The target is a HypC/HybG/HupF family hydrogenase formation chaperone from a Chloroflexota bacterium. Its site consists mainly of strands and their connecting loops, where small hydrophobic side chains lie among charged ones. The binder is an antibody Fv, numbered sequentially along each chain.

Target: MCLVLPSRVVALGDNQVEVELADGQRAVVDATLKPDLSVGDYVLVDRGIVVDSIAADEAQVILSMYREIGELLEAEDARA

Starting binder: VH: EVQLQESGTELVKPGASVKISCKASGYTFTKYEMHWVKQRPEQGLEWIGYINPRNGRTKYNEKFKVKATLTADQSSSTAYMQLNSLTSEDSAVYFCKRIYNIDNGFDYWGQGTTLTVSS VL: DIELTQSPSSLSASLGGKVTITCKASQDVQKLLGWYQHKPGKGPRLLIHYTSDLEPGIPSRFRGSGSGRDYSFSISNLEGGDIATYYCLQDDGLYTFGGGTKLEIK

Folding the sequences together gives this model.
Amino acid sequence: MCLVLPSRVVALGDNQVEVELADGQRAVVDATLKPDLSVGDYVLVDRGIVVDSIAADEAQVILSMYREIGELLEAEDARA
Amino acid sequence: EVQLQESGTELVKPGASVKISCKASGYTFTKYEMHWVKQRPEQGLEWIGYINPRNGRTKYNEKFKVKATLTADQSSSTAYMQLNSLTSEDSAVYFCKRIYNIDNGFDYWGQGTTLTVSS
Amino acid sequence: DIELTQSPSSLSASLGGKVTITCKASQDVQKLLGWYQHKPGKGPRLLIHYTSDLEPGIPSRFRGSGSGRDYSFSISNLEGGDIATYYCLQDDGLYTFGGGTKLEIK
């Protein structure tokens, strides 16, 4: 199963955008498939290409679930 | 190279309307929103609104929703702002502005249009 | 809807000194906050985008930081050319400017 985490657009270019990934790192990705992006949009990136955009509230739900899963895994490791 | 060329300085009477132009070059005009900003020394910078030149969609700061009308002409790569029912409070410098572009590394502003409203 | 409260409204500092300006947002702006320099007779100049990213040609003595609702901007080793009004700007598709900070150098 491929879990695609939302990334937030932080800067625009002609055929690319800069995004903040879920882990806080930044990357420049190909945006030719979604020519109407704006700063603040949330996008789904697959292998360096923007493949879709999603609503901000949906993105926040996904990101919070990912963070909760990470906390559960850390707690399990600490007890092991 | 990206350039935003605004119309020249305007001196107008109260109650009139004015239409300020912003001609874009050096990039794909329809790809980026065009923003407008008002500048007065005592008031600082105020965002007026933007237009999406591709589809004509606009958003306005509520303070300017009645005062300003934003349009764009794709064939001439020119954005316009019309200011209505002018008063002395509308005397200011008005900038068009394109959002930051990572390919060129610059935030792009027009040179400013000085509007003076006097009787 | 977003308000930016910029502090202080004016500053006076010495050549070679350091100043810090703060910008507090009414809600979390997720680091989508920049800093502009505005000198009389010129258009505004973007110094920093996305909280801390210096624009090309901006010296490293300009710095930005922050997260959530709380952001800071500093200028070290002040020069006469730094006399200007500085603004924070929030950009999430709609623009909000802070009230500005006028910097004088004595």
């Amino acid at each position: 199963m491929c879990l695609v985490l939302p990334s937030r657009v932080v800067a625009l270019g002609d055929n690319q955008v800069e995004v903040e990934l879920a882990d806080g790192q930044r990357a420049v990705v190909d945006a030719t498939l979604k020519p109407d992006l704006s700063v603040g949009d949330y996008v789904l990136v697959d292998r360096g290409i923007v493949v879709d955009s999603i609503a901000a509230d949906e993105a926040q739900v996904i990101l919070s679930m990912y963070r909760e899963i990470g906390e559960l895994l850390e707690a399990e490791d600490a007890r092991a | 190279e990206v350039q935003l060329q605004e119309s020249g300085t305007e001196l107008v009477k109260p109650g009139a309307s004015v239409k300020i132009s912003c001609k874009a070059s050096g990039y794909t005009f329809t790809k980026y929103e065009m923003h407008w900003v008002k500048q007065r020394p005592e008031q600082g910078l105020e965002w007026i609104g933007y237009i999406n030149p591709r589809n004509g969609r606009t958003k306005y700061n509520e303070k300017f929703k009645v005062k300003a009308t934003l349009t764009a002409d794709q064939s001439s790569s020119t954005a316009y702002m019309q200011l209505n029912s002018l008063t002395s409070e509308d005397s200011a410098v008005y900038f068009c502005k394109r959002i930051y572009n990572i390919d060129n590394g610059f935030d792009y502003w027009g040179q400013g249009t000085t509007l003076t409203v006097s009787s | 809807d977003i308000e930016l409260t910029q502090s202080p409204s004016s500053l006076s500092a010495s050549l070679g000194g350091k100043v810090t300006i703060t910008c507090k947002a009414s809600q979390d702006v997720q680091k989508l906050l920049g800093w502009y320099q505005h000198k009389p007779g010129k258009g505004p100049r973007l110094l920093i985008h996305y909280t801390s990213d210096l624009e090309p040609g901006i010296p490293s003595r300009f710095r930005g930081s922050g997260s959530g609702r709380d952001y800071s901007f500093s200028i070290s080793n002040l020069e006469g050319g730094d006399i200007a009004t500085y603004y924070c700007l929030q950009d999430d598709g709609l623009y909000t400017f802070g009230g500005g900070t006028k910097l004088e150098i004595k």

All structures and binding effects here are computed, not measured. Each step applies one or more substitutions to the parent, the best design so far.

Carrying light-chain E55V, the binder is probably stronger than its parent, and the substitution is kept. Neither glutamate nor valine at this CDR-L2 position holds a steady contact with the target, so the contacts leave the gain unexplained.

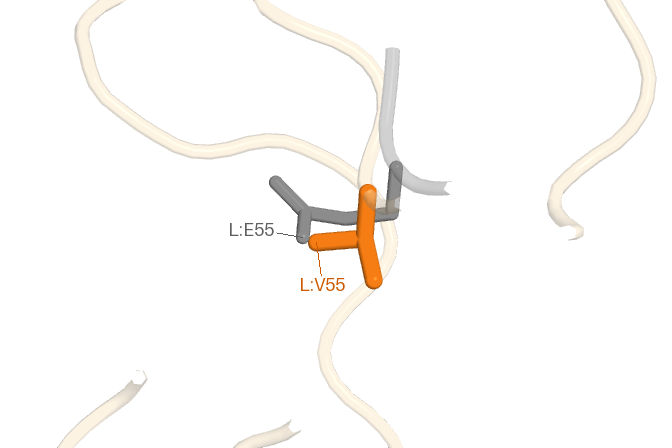
Light-chain E55V, with no target residue near enough to draw; close-ups show the old side chain in gray, the new in orange and target residues in blue. Each close-up shows one of several predicted models, with close polar atoms joined by dashes; the description keeps to bonds found in a majority of the models.

In silico, heavy-chain I102D should lower affinity, and it is dropped. This CDR-H3 isoleucine lies against target A11, L12, G13, Q16 and V17. Aspartate retains the backbone hydrogen bond to L12 but gives up the packing and brings a negative charge near target E18, both plausible costs.

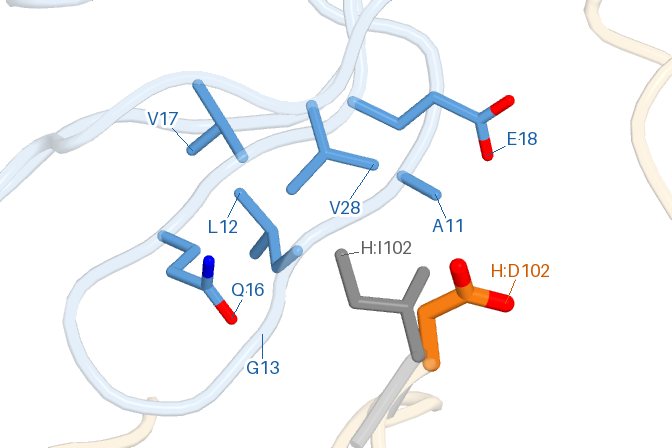
Heavy-chain I102D with target A11, L12, G13, Q16, V17, E18 and V28.

The light-chain Y50S variant is modelled as a far weaker binder and is discarded. The CDR-L2 tyrosine hydrogen-bonds to target R8 and E20 and rests against V10, E20 and R26. With serine, the complex cannot be placed reliably, suggesting that the large ring helps seat the antibody.

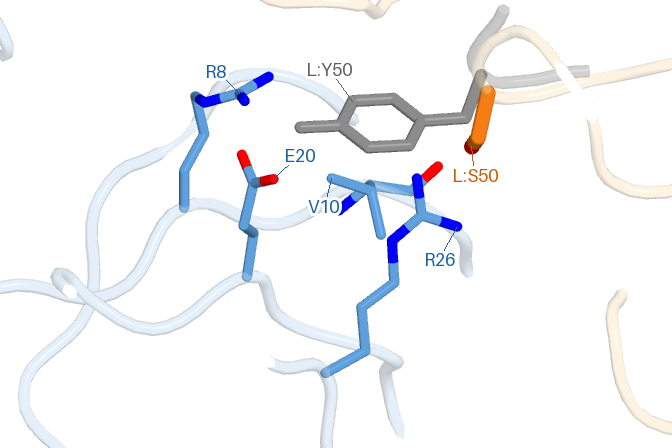
Light-chain Y50S with target R8, V10, E20 and R26.

Heavy-chain N52G + light-chain Y50I is predicted to weaken the interaction, so the parent stays. Glycine in CDR-H2 gives up only a glancing contact with target D36. Isoleucine still covers target V10 and R26 but cannot supply tyrosine's hydrogen bonds. That loss may matter, though the two substitutions' effects cannot be separated.

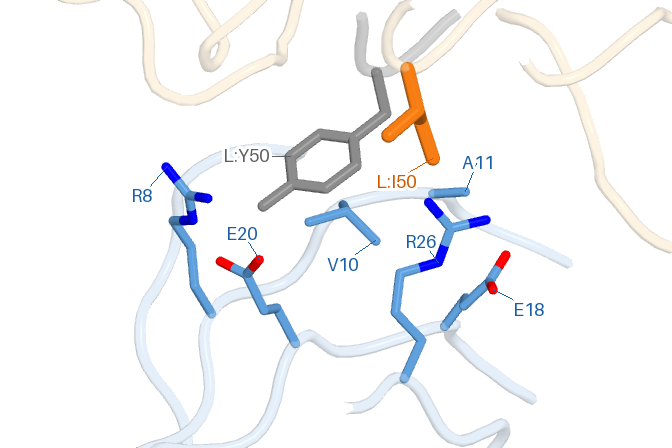
Light-chain Y50I with target R8, V10, A11, E18, E20 and R26.

Against the target, light-chain D53E is expected to perform worse than the parent and is set aside. Both acids at this CDR-L2 position form a salt bridge with target R26 and sit near the like-charged E18. Glutamate even adds packing against R26, so the local contacts offer no clear reason for the decline.

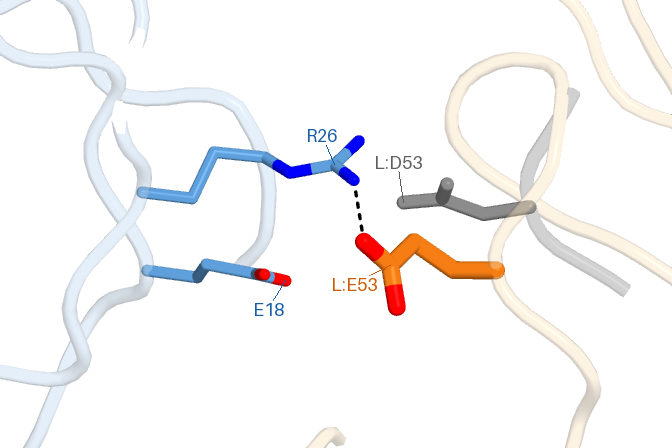
Light-chain D53E with target E18 and R26.

With heavy-chain N101S, affinity will probably increase, and this variant becomes the parent. The CDR-H3 asparagine touches target G13 and hydrogen-bonds to D14, whereas serine only brushes that loop. Meanwhile, heavy-chain Y32 settles against D14, and heavy-chain N52 and N55 gain hydrogen bonds to target D36. The smaller residue may let neighboring loops fit better.

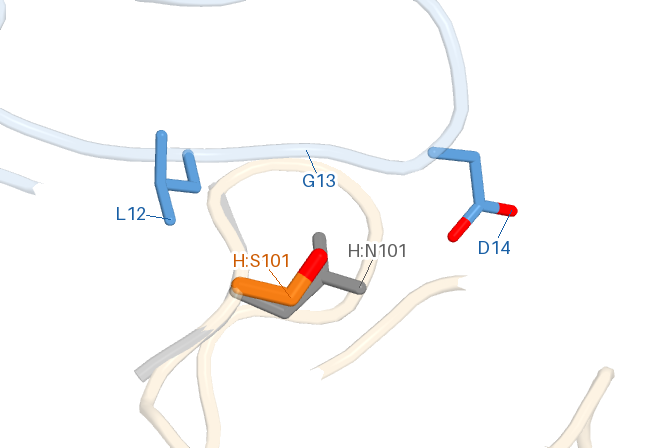
Heavy-chain N101S with target L12, G13 and D14.

Carrying heavy-chain I102V, the binder is probably weaker, so isoleucine stays. Valine preserves the backbone hydrogen bond and the packing at target A11 and L12, but no longer reaches G13, Q16, V17 or V28. Hydrophobic character alone is apparently insufficient without the reach.

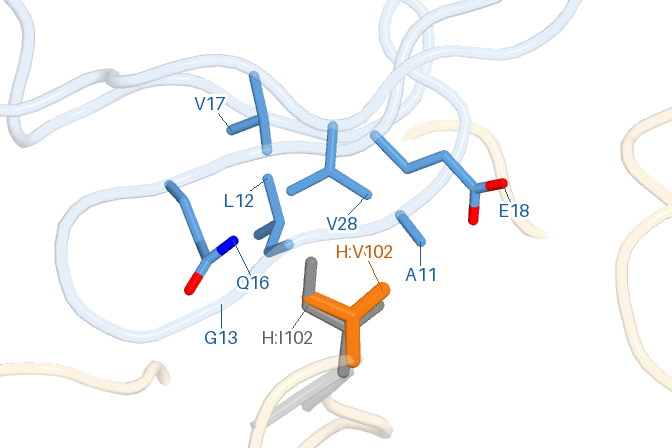
Heavy-chain I102V with target A11, L12, G13, Q16, V17, E18 and V28.

In silico, light-chain D92F should leave affinity about the same, and it is not adopted. The CDR-L3 aspartate only grazes target V39, and phenylalanine finds no lasting partner. Neighboring light-chain D91 and G93 lose their contacts with V39, while heavy-chain Y100 gains one with target A11.

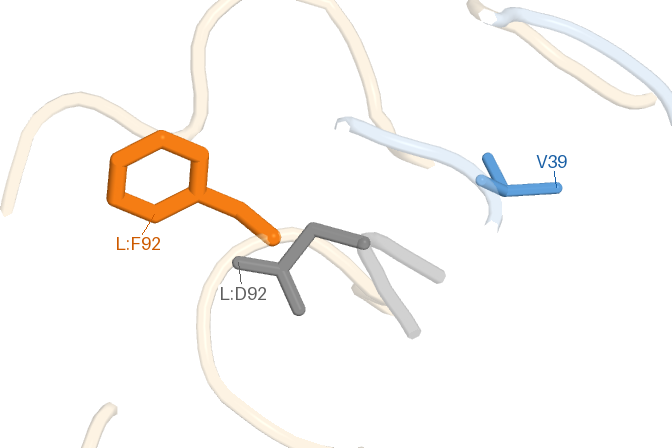
Light-chain D92F with target V39.

The heavy-chain E33S + light-chain L32F variant seems no different in modelled binding, and the parent is retained. Serine in CDR-H1 loses glutamate's hydrogen bond to target S38. Phenylalanine in CDR-L1 extends leucine's coverage of target V10 and V39 to R8 and G40. The effects may cancel, or both may be small.

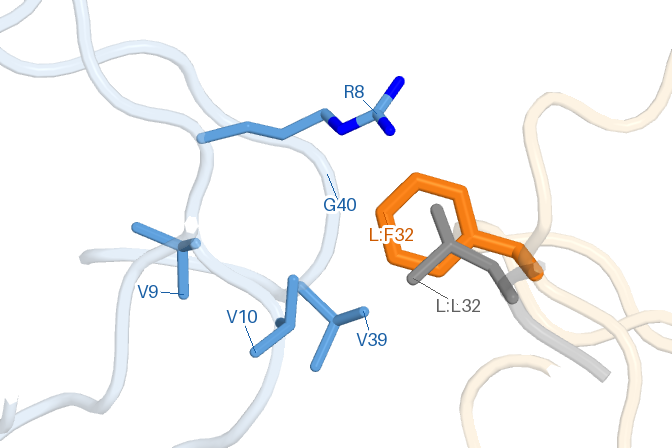
Light-chain L32F with target R8, V9, V10, V39 and G40.

Light-chain Y50P is predicted to weaken the interaction and is rejected. Proline touches only target R26, losing tyrosine's contact with V10 and hydrogen bonds to R8 and E20. Heavy-chain contacts also rearrange. As with serine and isoleucine, the missing combination of ring and hydroxyl is a likely cost.

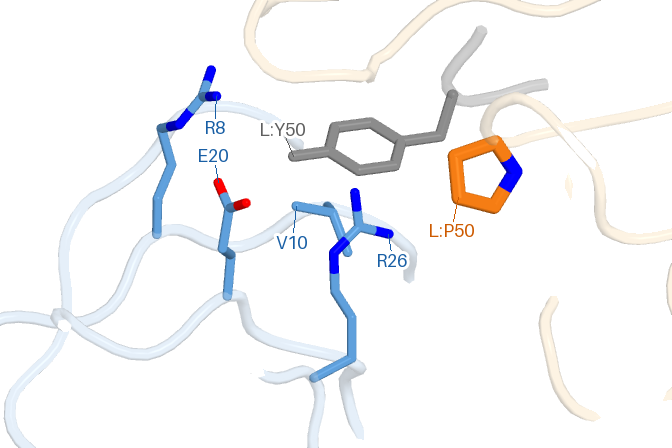
Light-chain Y50P with target R8, V10, E20 and R26.

Against the target, heavy-chain R54V is expected to do worse than the parent and is left behind. The CDR-H2 arginine leans on target P35 and forms a salt bridge with D36. Valine touches D36 without pairing its charge, and the hydrogen bonds from heavy-chain N52 and N55 also disappear. This acidic spot seems to favor a positive partner.

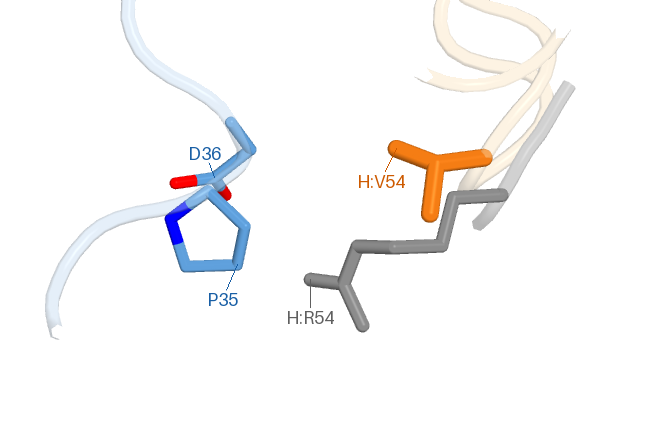
Heavy-chain R54V with target P35 and D36.

With heavy-chain F106T, affinity will probably rise, and the substitution is carried forward. Neither residue at this CDR-H3 position steadily contacts the target. Elsewhere, heavy-chain Y100 gains packing against target A11, while hydrogen bonds to N15 and D36 vanish. An effect on loop shape is possible, but the contacts do not account for the result.

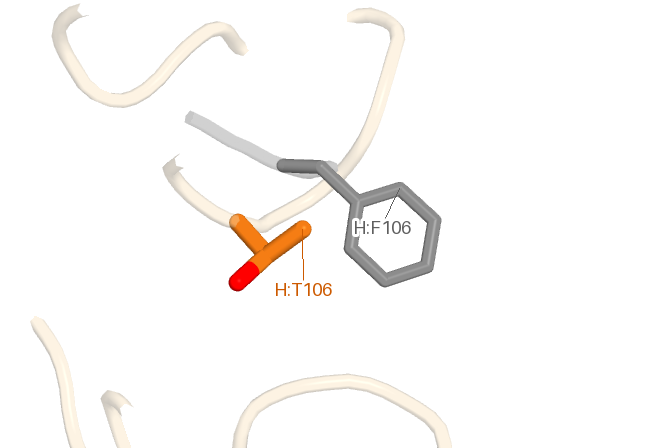
Heavy-chain F106T, with no target residue near enough to draw.

Carrying heavy-chain N52K + D103E, the binder is probably stronger, and both substitutions are kept. Where asparagine has no steady contact in the parent, lysine forms a salt bridge with target D36 and hydrogen-bonds to its backbone and to S38. Heavy-chain R57 also pairs with D36. In CDR-H3, glutamate preserves aspartate's contacts with target G13 and D14, remains near D14's like charge, and adds a hydrogen bond to Q16. Either substitution, or both, could supply the gain.

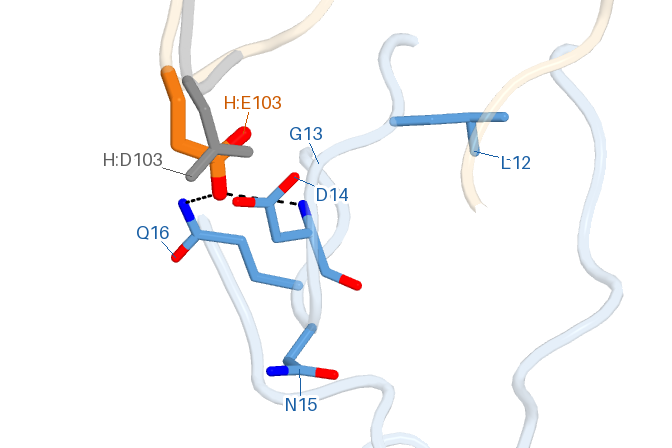
Heavy-chain D103E with target L12, G13, D14, N15 and Q16.

In silico, heavy-chain I102Y should lower affinity, and it is dropped. Tyrosine keeps the backbone bond to target L12, reaches V28 and hydrogen-bonds to Q16. However, it loses A11, V17 and E18, and heavy-chain E103 loses its own bond to Q16. Isoleucine's shape apparently fits this patch better than either a shorter or a bulkier side chain.

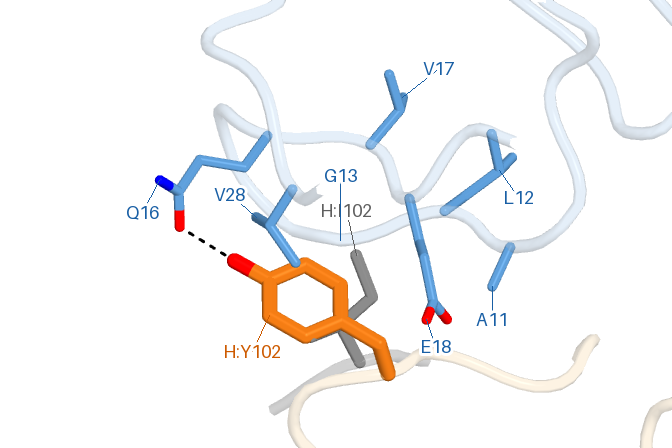
Heavy-chain I102Y with target A11, L12, G13, Q16, V17, E18 and V28.

The light-chain D91E + Y95R variant is modelled as binding about as well as the parent and is not taken up. In CDR-L3, both acids at position 91 merely skim target V39, as does arginine, where tyrosine has no steady contact. Heavy-chain K31 gains a salt bridge with target D14, while other CDR-H1 contacts to that residue are lost.

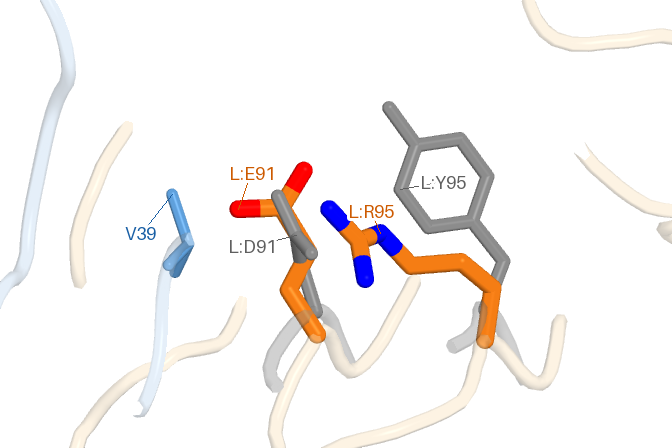
Light-chain D91E + Y95R with target V39.

The best design overall carries light-chain E55V and heavy-chain N52K + N101S + D103E + F106T. It is predicted to bind far better than the starting antibody, with a confidently modelled interface.

Final binder: VH: EVQLQESGTELVKPGASVKISCKASGYTFTKYEMHWVKQRPEQGLEWIGYIKPRNGRTKYNEKFKVKATLTADQSSSTAYMQLNSLTSEDSAVYFCKRIYSIENGTDYWGQGTTLTVSS VL: DIELTQSPSSLSASLGGKVTITCKASQDVQKLLGWYQHKPGKGPRLLIHYTSDLVPGIPSRFRGSGSGRDYSFSISNLEGGDIATYYCLQDDGLYTFGGGTKLEIK

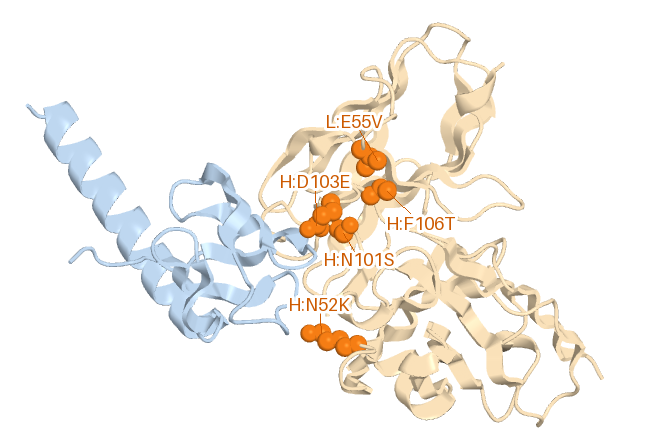
The final complex, with the target in pale blue, the binder in pale orange and side chains that differ from the start as orange spheres.

Against this target, the predictions favor isoleucine at heavy-chain 102, covering the patch from target A11 to E18 and bonding backbone to backbone with L12. They favor tyrosine at light-chain 50, spanning target V10 and R26 and hydrogen-bonding to E20, with aspartate at light-chain 53 pairing with R26. Target D36 appears to suit positive partners, supplied by heavy-chain K52, R54 and R57, although only R54 is tested alone. Beside the target's G13–D14 loop, a small serine is preferred to asparagine at heavy-chain 101, while heavy-chain K31, Y32 and E103 provide hydrogen bonds.

The changes to avoid are shortening, enlarging or charging heavy-chain 102, removing the light-chain 50 tyrosine, lengthening light-chain D53, and trading heavy-chain R54 for a small hydrophobic residue. The CDR-L3 substitutions tried offer no predicted benefit, whereas light-chain V55 and heavy-chain T106 are favored despite making no steady contact with the target.